Designing a minibinder for the small subunit of diol dehydratase-reactivating factor

The starting design is a helical minibinder of 63 residues that cannot be placed reliably on its target, the small subunit of diol dehydratase-reactivating factor from Klebsiella michiganensis.

Target sequence: MNGNHSAPAIAIAVIDGCDGLWREVLLGIEEEGIPFRLQHHPAGEVVDSAWQAARSSPLLVGIACDRHMLVVHYKNLPASAPLFTLMHHQDSQAHRNTGNNAARLVKGIPFRDLNSEATGEQQDE

Starting binder sequence: QSASEEMKKYLVEKFKREIKKHPPKSKKEKDEMIEDLEETRERSPYESLRSLAEAFIKYLKSQ

Modelled complex:
């Protein structure tokens, strides 16, 4: 009777002990009500680690971070094409929004601040 | 509600674009991708993820 029934959670690969740098992101996930689980890694490439985290999670969303950047990934995107990339020195609102949006992907509700990667299409409408 | 459709469209377009850049290299790789997506469609407790997986499957099968 094995306990392989860990609760579904966003998997977060924390590289090089960096989780304290990303506290605002974690608060963003928490306020949306989706659980997350930190797993610590001594080393790793951030984009691939995020994709591997997504593959390990029943919620299909994975996050990885190092001291410079945090990546949100989704299992069914190509491994090289993460959903969101956040640099640590961006402001706390960007950190919070990134956490919100990782959780919102799981919930299927609208993302906030969808500008980022391509052009930041803040217009259109 | 329409905002939920906007999120789905965004992710579908991103998926299509990335597949075009780096298409699956073989039938086996494509079938593996579809199999993973079918698992998501069958097992995810979240309707949004199931709906998204179905859209991705549809696109892959149209290729």
């Amino acid at each position: 009777m094995n306990g392989n029934h860990s609760a579904p959670a966003i998997a977060i690969a924390v590289i090089d002990g960096c989780d304290g740098l990303w506290r605002e992101v974690l608060l963003g996930i928490e306020e949306e009500g989706i659980p997350f689980r930190l797993q610590h890694h001594p080393a790793g490439e951030v984009v691939d680690s995020a994709w591997q985290a997504a593959r390990s999670s029943p919620l299909l969303v994975g996050i990885a971070c190092d001291r410079h950047m945090l990546v949100v990934h989704y299992k069914n995107l190509p491994a090289s094409a993460p959903l969101f990339t956040l640099m640590h020195h961006q402001d706390s609102q960007a950190h919070r929004n990134t956490g919100n949006n990782a959780a919102r992907l799981v919930k299927g509700i609208p993302f906030r601040d969808l500008n980022s990667e391509a052009t930041g299409e803040q217009q259109d409408e | 509600q329409s905002a939920s459709e906007e999120m789905k469209k965004y992710l579908v377009e991103k998926f299509k674009r990335e597949i075009k850049k780096h298409p699956p290299k073989s039938k086996k790789e494509k079938d593996e991708m579809i199999e993973d997506l079918e698992e998501t469609r069958e097992r995810s407790p979240y309707e949004s993820l199931r709906s998204l997986a179905e859209a991705f499957i549809k696109y892959l099968k149209s290729q």

Every structure and every change in binding here is computed, not measured. Each round makes its substitutions in the best design so far and is compared with that binder.

Round 1. Does Glu6 to Lys help or harm predicted binding? Result: It harms it. The substitution reverses a charge in the binder's first helix. Neither version settles into a reliable position, so contacts cannot explain the loss. Glu6 stays.

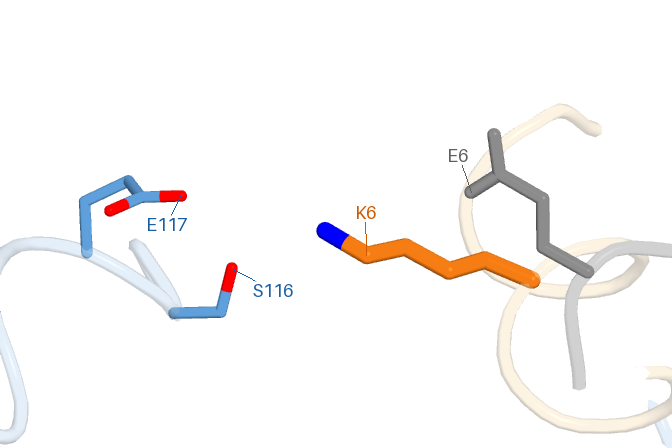
Glu6 to Lys near target Ser116 and Glu117, with the old binder laid onto the new pose, the old side chain gray, the new one orange and target residues blue. Only one of the repeated predictions is pictured each time, with dashes for its possible hydrogen bonds; the text counts only contacts that most of the models share.

Round 2. Would Leu11 to Met leave the binder binding any differently? Result: Yes, it is predicted to bind far more strongly. The binder now has a defined position, with Met11 of the first helix resting against target Tyr74, Leu83, Leu105 and Phe111. Methionine is longer and more flexible than leucine, which probably lets it fit among these hydrophobic side chains. Met11 is carried forward.

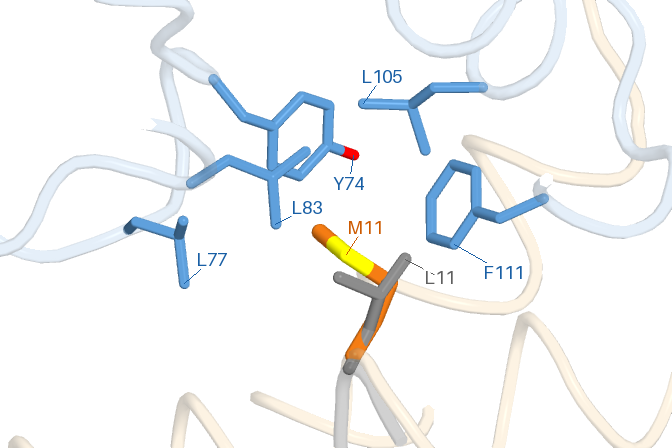
Leu11 to Met, with target Tyr74, Leu77, Leu83, Leu105 and Phe111.

Round 3. What effect does Arg17 to His have on binding? Result: Neutral, with predicted binding about the same. Arg17, in the first helix, only grazes target Glu121. His17 lies against target Glu125 and hydrogen-bonds to the backbone there and at Asp124. Elsewhere, binder Tyr10 and Ser48 gain contacts, while Asp36 loses its salt bridge to target Arg55. These changes may cancel out. Arg17 stays.

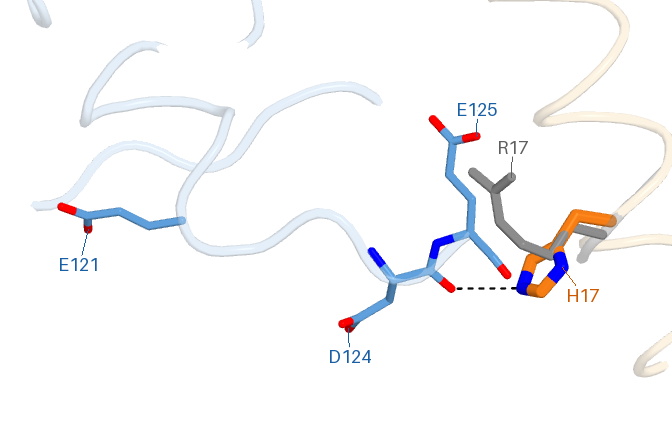
Arg17 to His, with target Glu121, Asp124 and Glu125.

Round 4. What is the impact of Tyr10 to Ala on binding strength? Result: Predicted strength decreases. The ring of Tyr10 reaches from the first helix to target Phe111 and Leu114, whereas alanine makes no lasting contact. A methyl group seems too small to cover this hydrophobic patch. Tyr10 stays.

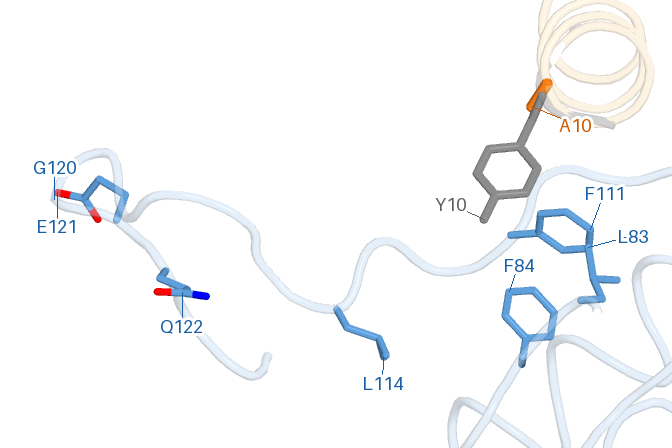
Tyr10 to Ala, with target residues including Leu83, Phe111, Leu114 and Glu121.

Round 5. Is Glu18 to Val a help or a harm? Result: It harms predicted binding. Both side chains, late in the first helix, touch target Pro78 and Ala81, so local contacts offer no clear reason. Valine's poorer fit to helices may matter. So may the loss of binder Lys14's contact with target Leu83 and Asp36's salt bridge to target Arg55, although other contacts form. Glu18 stays.

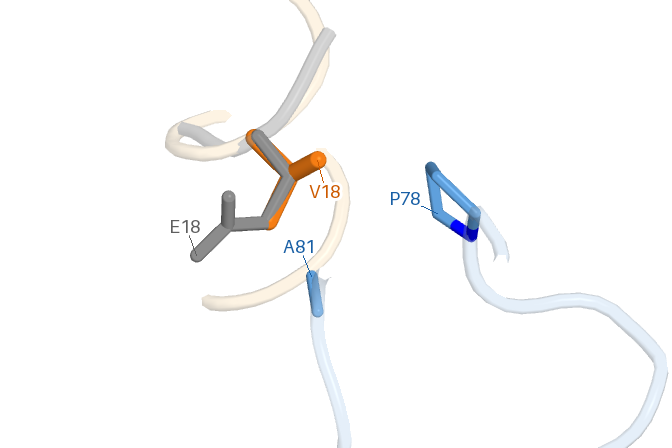
Glu18 to Val, with target Pro78 and Ala81.

Round 6. Would Phe15 to Val, Leu37 to His and Leu49 to Asp together change binding? Result: Yes, modelled binding is stronger. In the third helix, Asp49 gives up leucine's contact with target Leu105, but still touches Leu60 and Tyr74 and adds a hydrogen bond to that tyrosine. In the first helix, Val15 only brushes target Leu77 and Pro78, where phenylalanine sits closely. In the second, His37 meets target Asn76 as leucine does. The hydrogen bond may contribute, but this round cannot separate the substitutions. All three are carried forward.

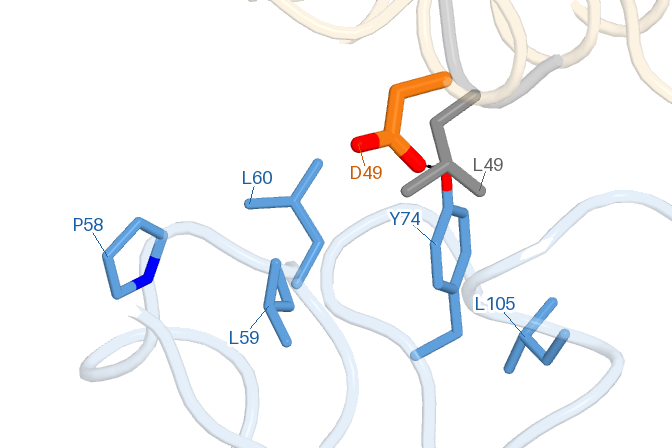
Leu49 to Asp, with target Pro58, Leu59, Leu60, Tyr74 and Leu105.

Round 7. How does Ser4 to His affect binding? Result: Unfavourably, as predicted binding suffers greatly. Ser4, in the loop before the first helix, makes a backbone-to-backbone hydrogen bond with target Gly108 and sits against Pro110. Histidine still bonds to that glycine but leaves the proline, and the binder shifts, pulling its Glu6 off target Pro110 and its Tyr10 off target Phe84 and Leu114. This close approach probably needs a small residue. Ser4 stays.

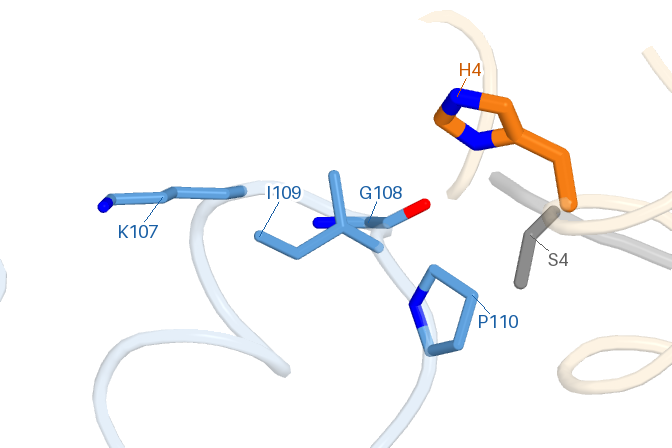
Ser4 to His, with target Lys107, Gly108, Ile109 and Pro110.

Round 8. What do Val15 to Phe and His37 to Leu do to binding strength? Result: Computed strength increases slightly. Phe15 again covers target Leu77 and Pro78, Leu37 meets target Asn76, and binder Asp36 regains its salt bridge, though binder Lys14 and Glu18 lose hydrogen bonds. Both reversions are kept. The design now differs from that of round 2 only by Asp49, which isolates the aspartate as beneficial.

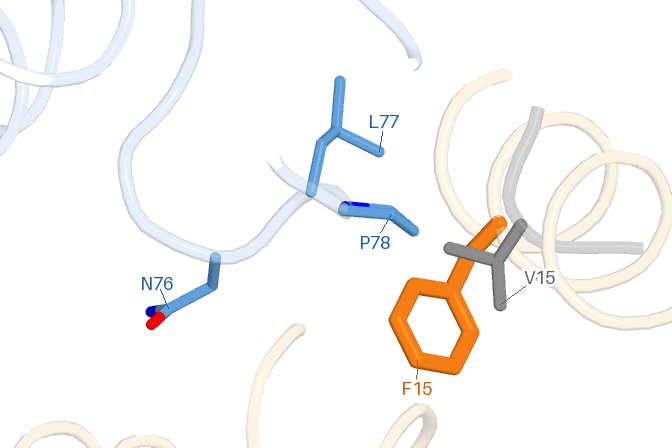
Val15 to Phe, with target Asn76, Leu77 and Pro78.

Round 9. Do Ala3 to Leu and Met11 to Ile help or harm? Result: They greatly harm predicted binding. Met11 spans target Tyr74, Leu77, Leu83, Leu105 and Phe111, but isoleucine reaches only Leu83. In the binder's opening loop, Leu3 trades alanine's contact with target Pro110 for glancing ones with Leu105 and Gly108, and the binder shifts. Branching at position 11, bulk at position 3 or both could be responsible. Neither is kept.

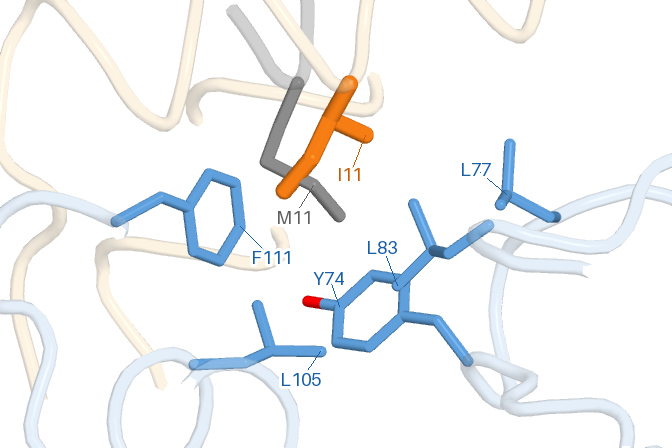
Met11 to Ile, with target Tyr74, Leu77, Leu83, Leu105 and Phe111.

Round 10. Would the binder bind differently with Met11 to Leu, Thr40 to Ile and Asp49 to Leu? Result: Yes, far more weakly, by prediction. Leu11 retains only target Leu83 and Leu105, missing the aromatic rings. Ile40, in the second helix, touches target Leu60 instead of hydrogen-bonding to Asn76. Leu49 stays against target Tyr74, but its side chain cannot hydrogen-bond. Any of these losses could contribute, and all three substitutions are dropped.

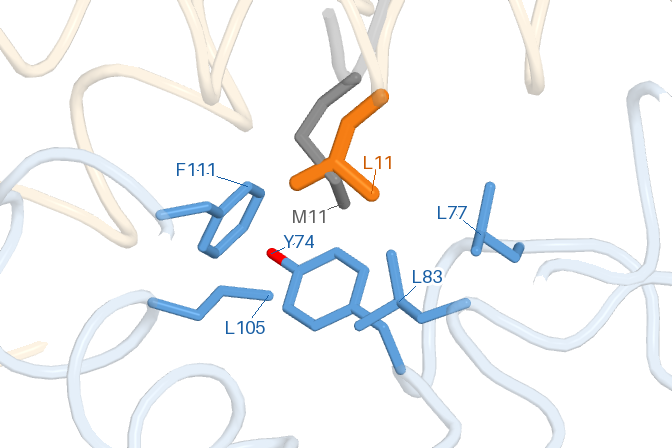
Met11 to Leu, with target Tyr74, Leu77, Leu83, Leu105 and Phe111.

Round 11. What is the effect of Met7 to Trp? Result: Favourable, as predicted binding improves. Met7, early in the first helix, touches target Gly108 and Phe111. Tryptophan keeps these and adds target Leu105 and Ile109, although binder Met11 loses touch with target Leu77. The broad ring probably buries more of the hydrophobic surface. Trp7 is carried forward.

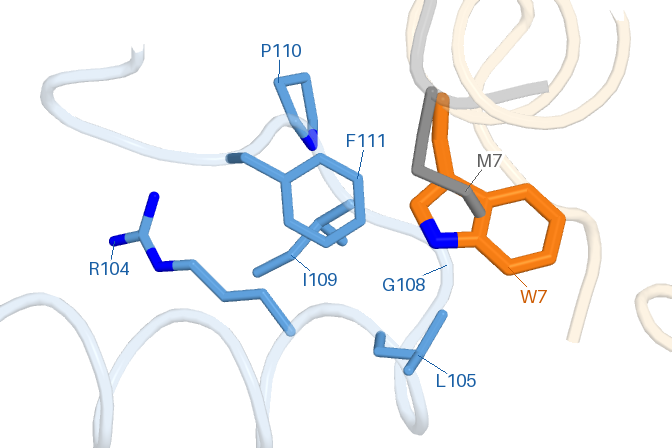
Met7 to Trp, with target residues including Leu105, Gly108, Ile109 and Phe111.

Round 12. What impact do Tyr10 to Trp, Asp36 to Val and Asp49 to Tyr have? Result: Predicted binding strength decreases sharply. Trp10 adds contact with target Phe84 but loses tyrosine's hydrogen bond to target Glu121. Tyr49 reaches target Val106 and bonds to the backbone of Leu59, but no longer bonds to Tyr74. Val36, in the second helix, leans on target Lys75, which aspartate only skims, and binder Phe15 leaves target Leu77 and Pro78. The added packing apparently cannot offset the losses, though no single cause is isolated. None is kept.

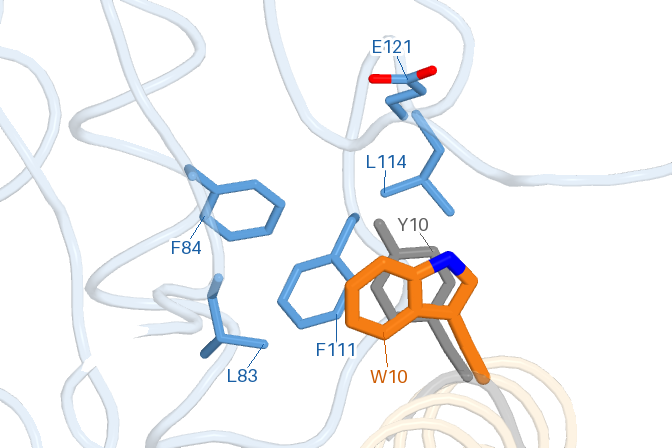
Tyr10 to Trp, with target Leu83, Phe84, Phe111, Leu114 and Glu121.

Round 13. Does Met11 to Gly help or harm binding? Result: It harms modelled binding severely. Without the side chain that meets target Tyr74, Leu83, Leu105 and Phe111, the binder can no longer be placed reliably. This suggests that Met11 is an anchor, though glycine may also loosen the helix. Met11 stays.

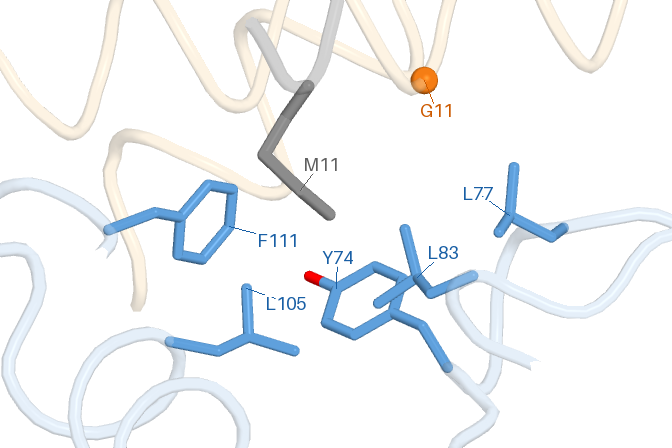
Met11 to Gly, with target Tyr74, Leu77, Leu83, Leu105 and Phe111.

Round 14. Would His22 to Arg and Asp49 to Leu alter binding? Result: Yes, it is expected to be much weaker. His22, in a binder loop, has no steady partner, and arginine only grazes target Ser80. Leu49 touches target Leu60 and Tyr74 without the hydrogen bond, while binder Ser4 lets go of target Gly108 and Pro110. Position 49 seems the likelier cause, but the pairing leaves that open. Both are dropped.

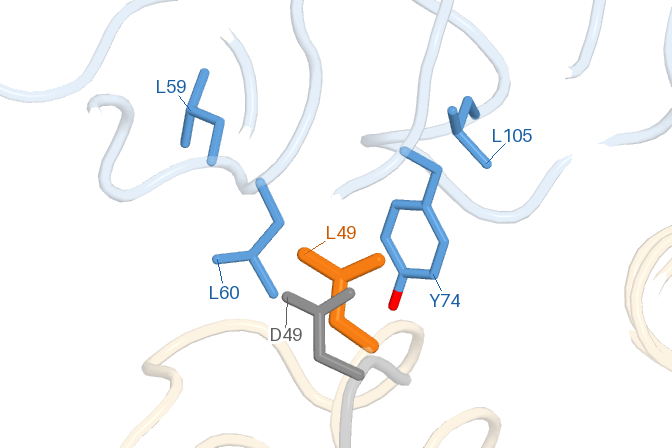
Asp49 to Leu, with target Leu59, Leu60, Tyr74 and Leu105.

Round 15. How do Tyr10 to Met and Phe56 to Tyr affect binding? Result: Unfavourably, with a large predicted loss. Met10 keeps target Phe111 but loses Leu83, Leu114 and the hydrogen bond to Glu121. In the third helix, either ring at position 56 rests on target Asn76. The contacts point toward position 10, in line with round 4, without clearing Tyr56. Neither is kept.

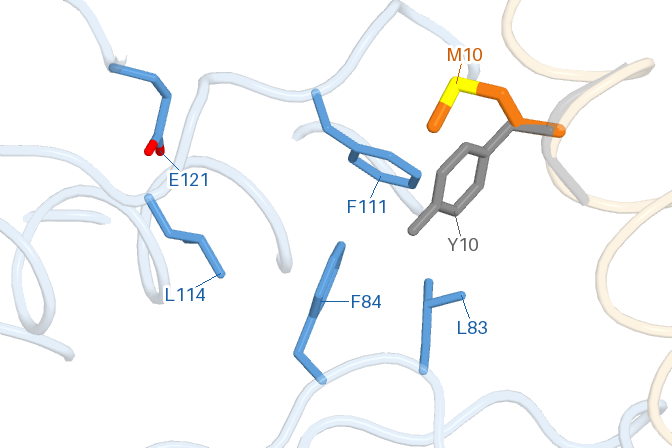
Tyr10 to Met, with target Leu83, Phe84, Phe111, Leu114 and Glu121.

Round 16. What does Asp49 to Leu alone do to binding strength? Result: Predicted strength decreases greatly. Leucine touches target Leu59 instead of Leu60 and remains beside Tyr74 without bonding to it. Binder Tyr10 also loses target Leu83, and binder Phe15 loses target Pro78. A carboxylate is a good acceptor for a tyrosine hydroxyl, which may explain why every replacement tried for Asp49 comes with a loss. Asp49 stays.

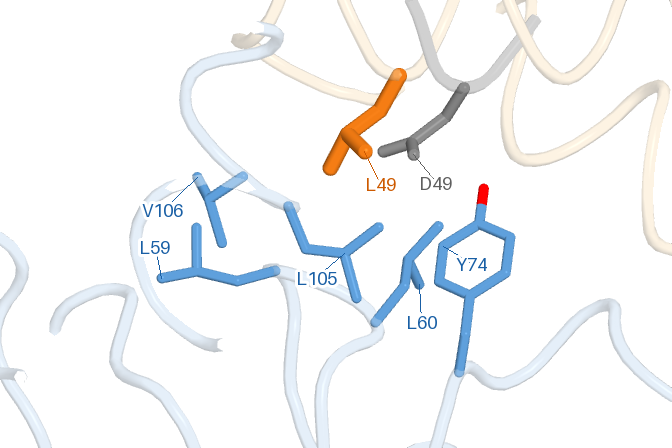
Asp49 to Leu, with target Leu59, Leu60, Tyr74, Leu105 and Val106.

The best design overall comes from round 11 and carries Met7 to Trp, Leu11 to Met and Leu49 to Asp. It is predicted to bind far better than the start, with a confidently modelled interface.

Final binder sequence: QSASEEWKKYMVEKFKREIKKHPPKSKKEKDEMIEDLEETRERSPYESDRSLAEAFIKYLKSQ

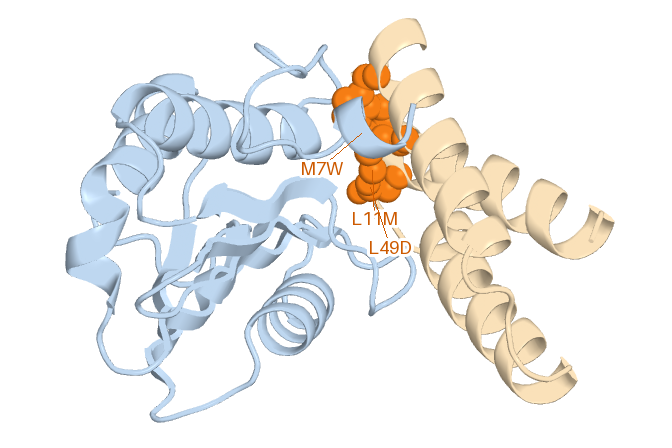
The final complex, with the target pale blue, the binder pale orange and the side chains that differ from the start as orange spheres.

The predictions favour a binder whose first helix covers the hydrophobic patch around target Tyr74, Leu83, Leu105 and Phe111. That calls for a flexible, unbranched methionine at position 11, a broad tryptophan at 7, and a tyrosine at 10 that both packs and hydrogen-bonds to target Glu121. A small serine at 4 suits the approach to target Gly108 and Pro110, and an aspartate at 49 gives target Tyr74 a polar partner.

Supporting contacts are less well tested. Binder Phe15 and Glu18 rest on target Pro78, binder Thr40 hydrogen-bonds to target Asn76, and binder Lys14 and Arg17 form salt bridges with target Glu121, although histidine at 17 does about as well in an earlier design.

The predictions disfavour histidine at 4, lysine at 6, alanine at 10, leucine or glycine at 11, valine at 18 and leucine at 49. Isoleucine at 11, tryptophan or methionine at 10 and tyrosine at 49 are suspect too, though tried only alongside other substitutions. Overall, they favour wider hydrophobic coverage that preserves the hydrogen bonds around the patch.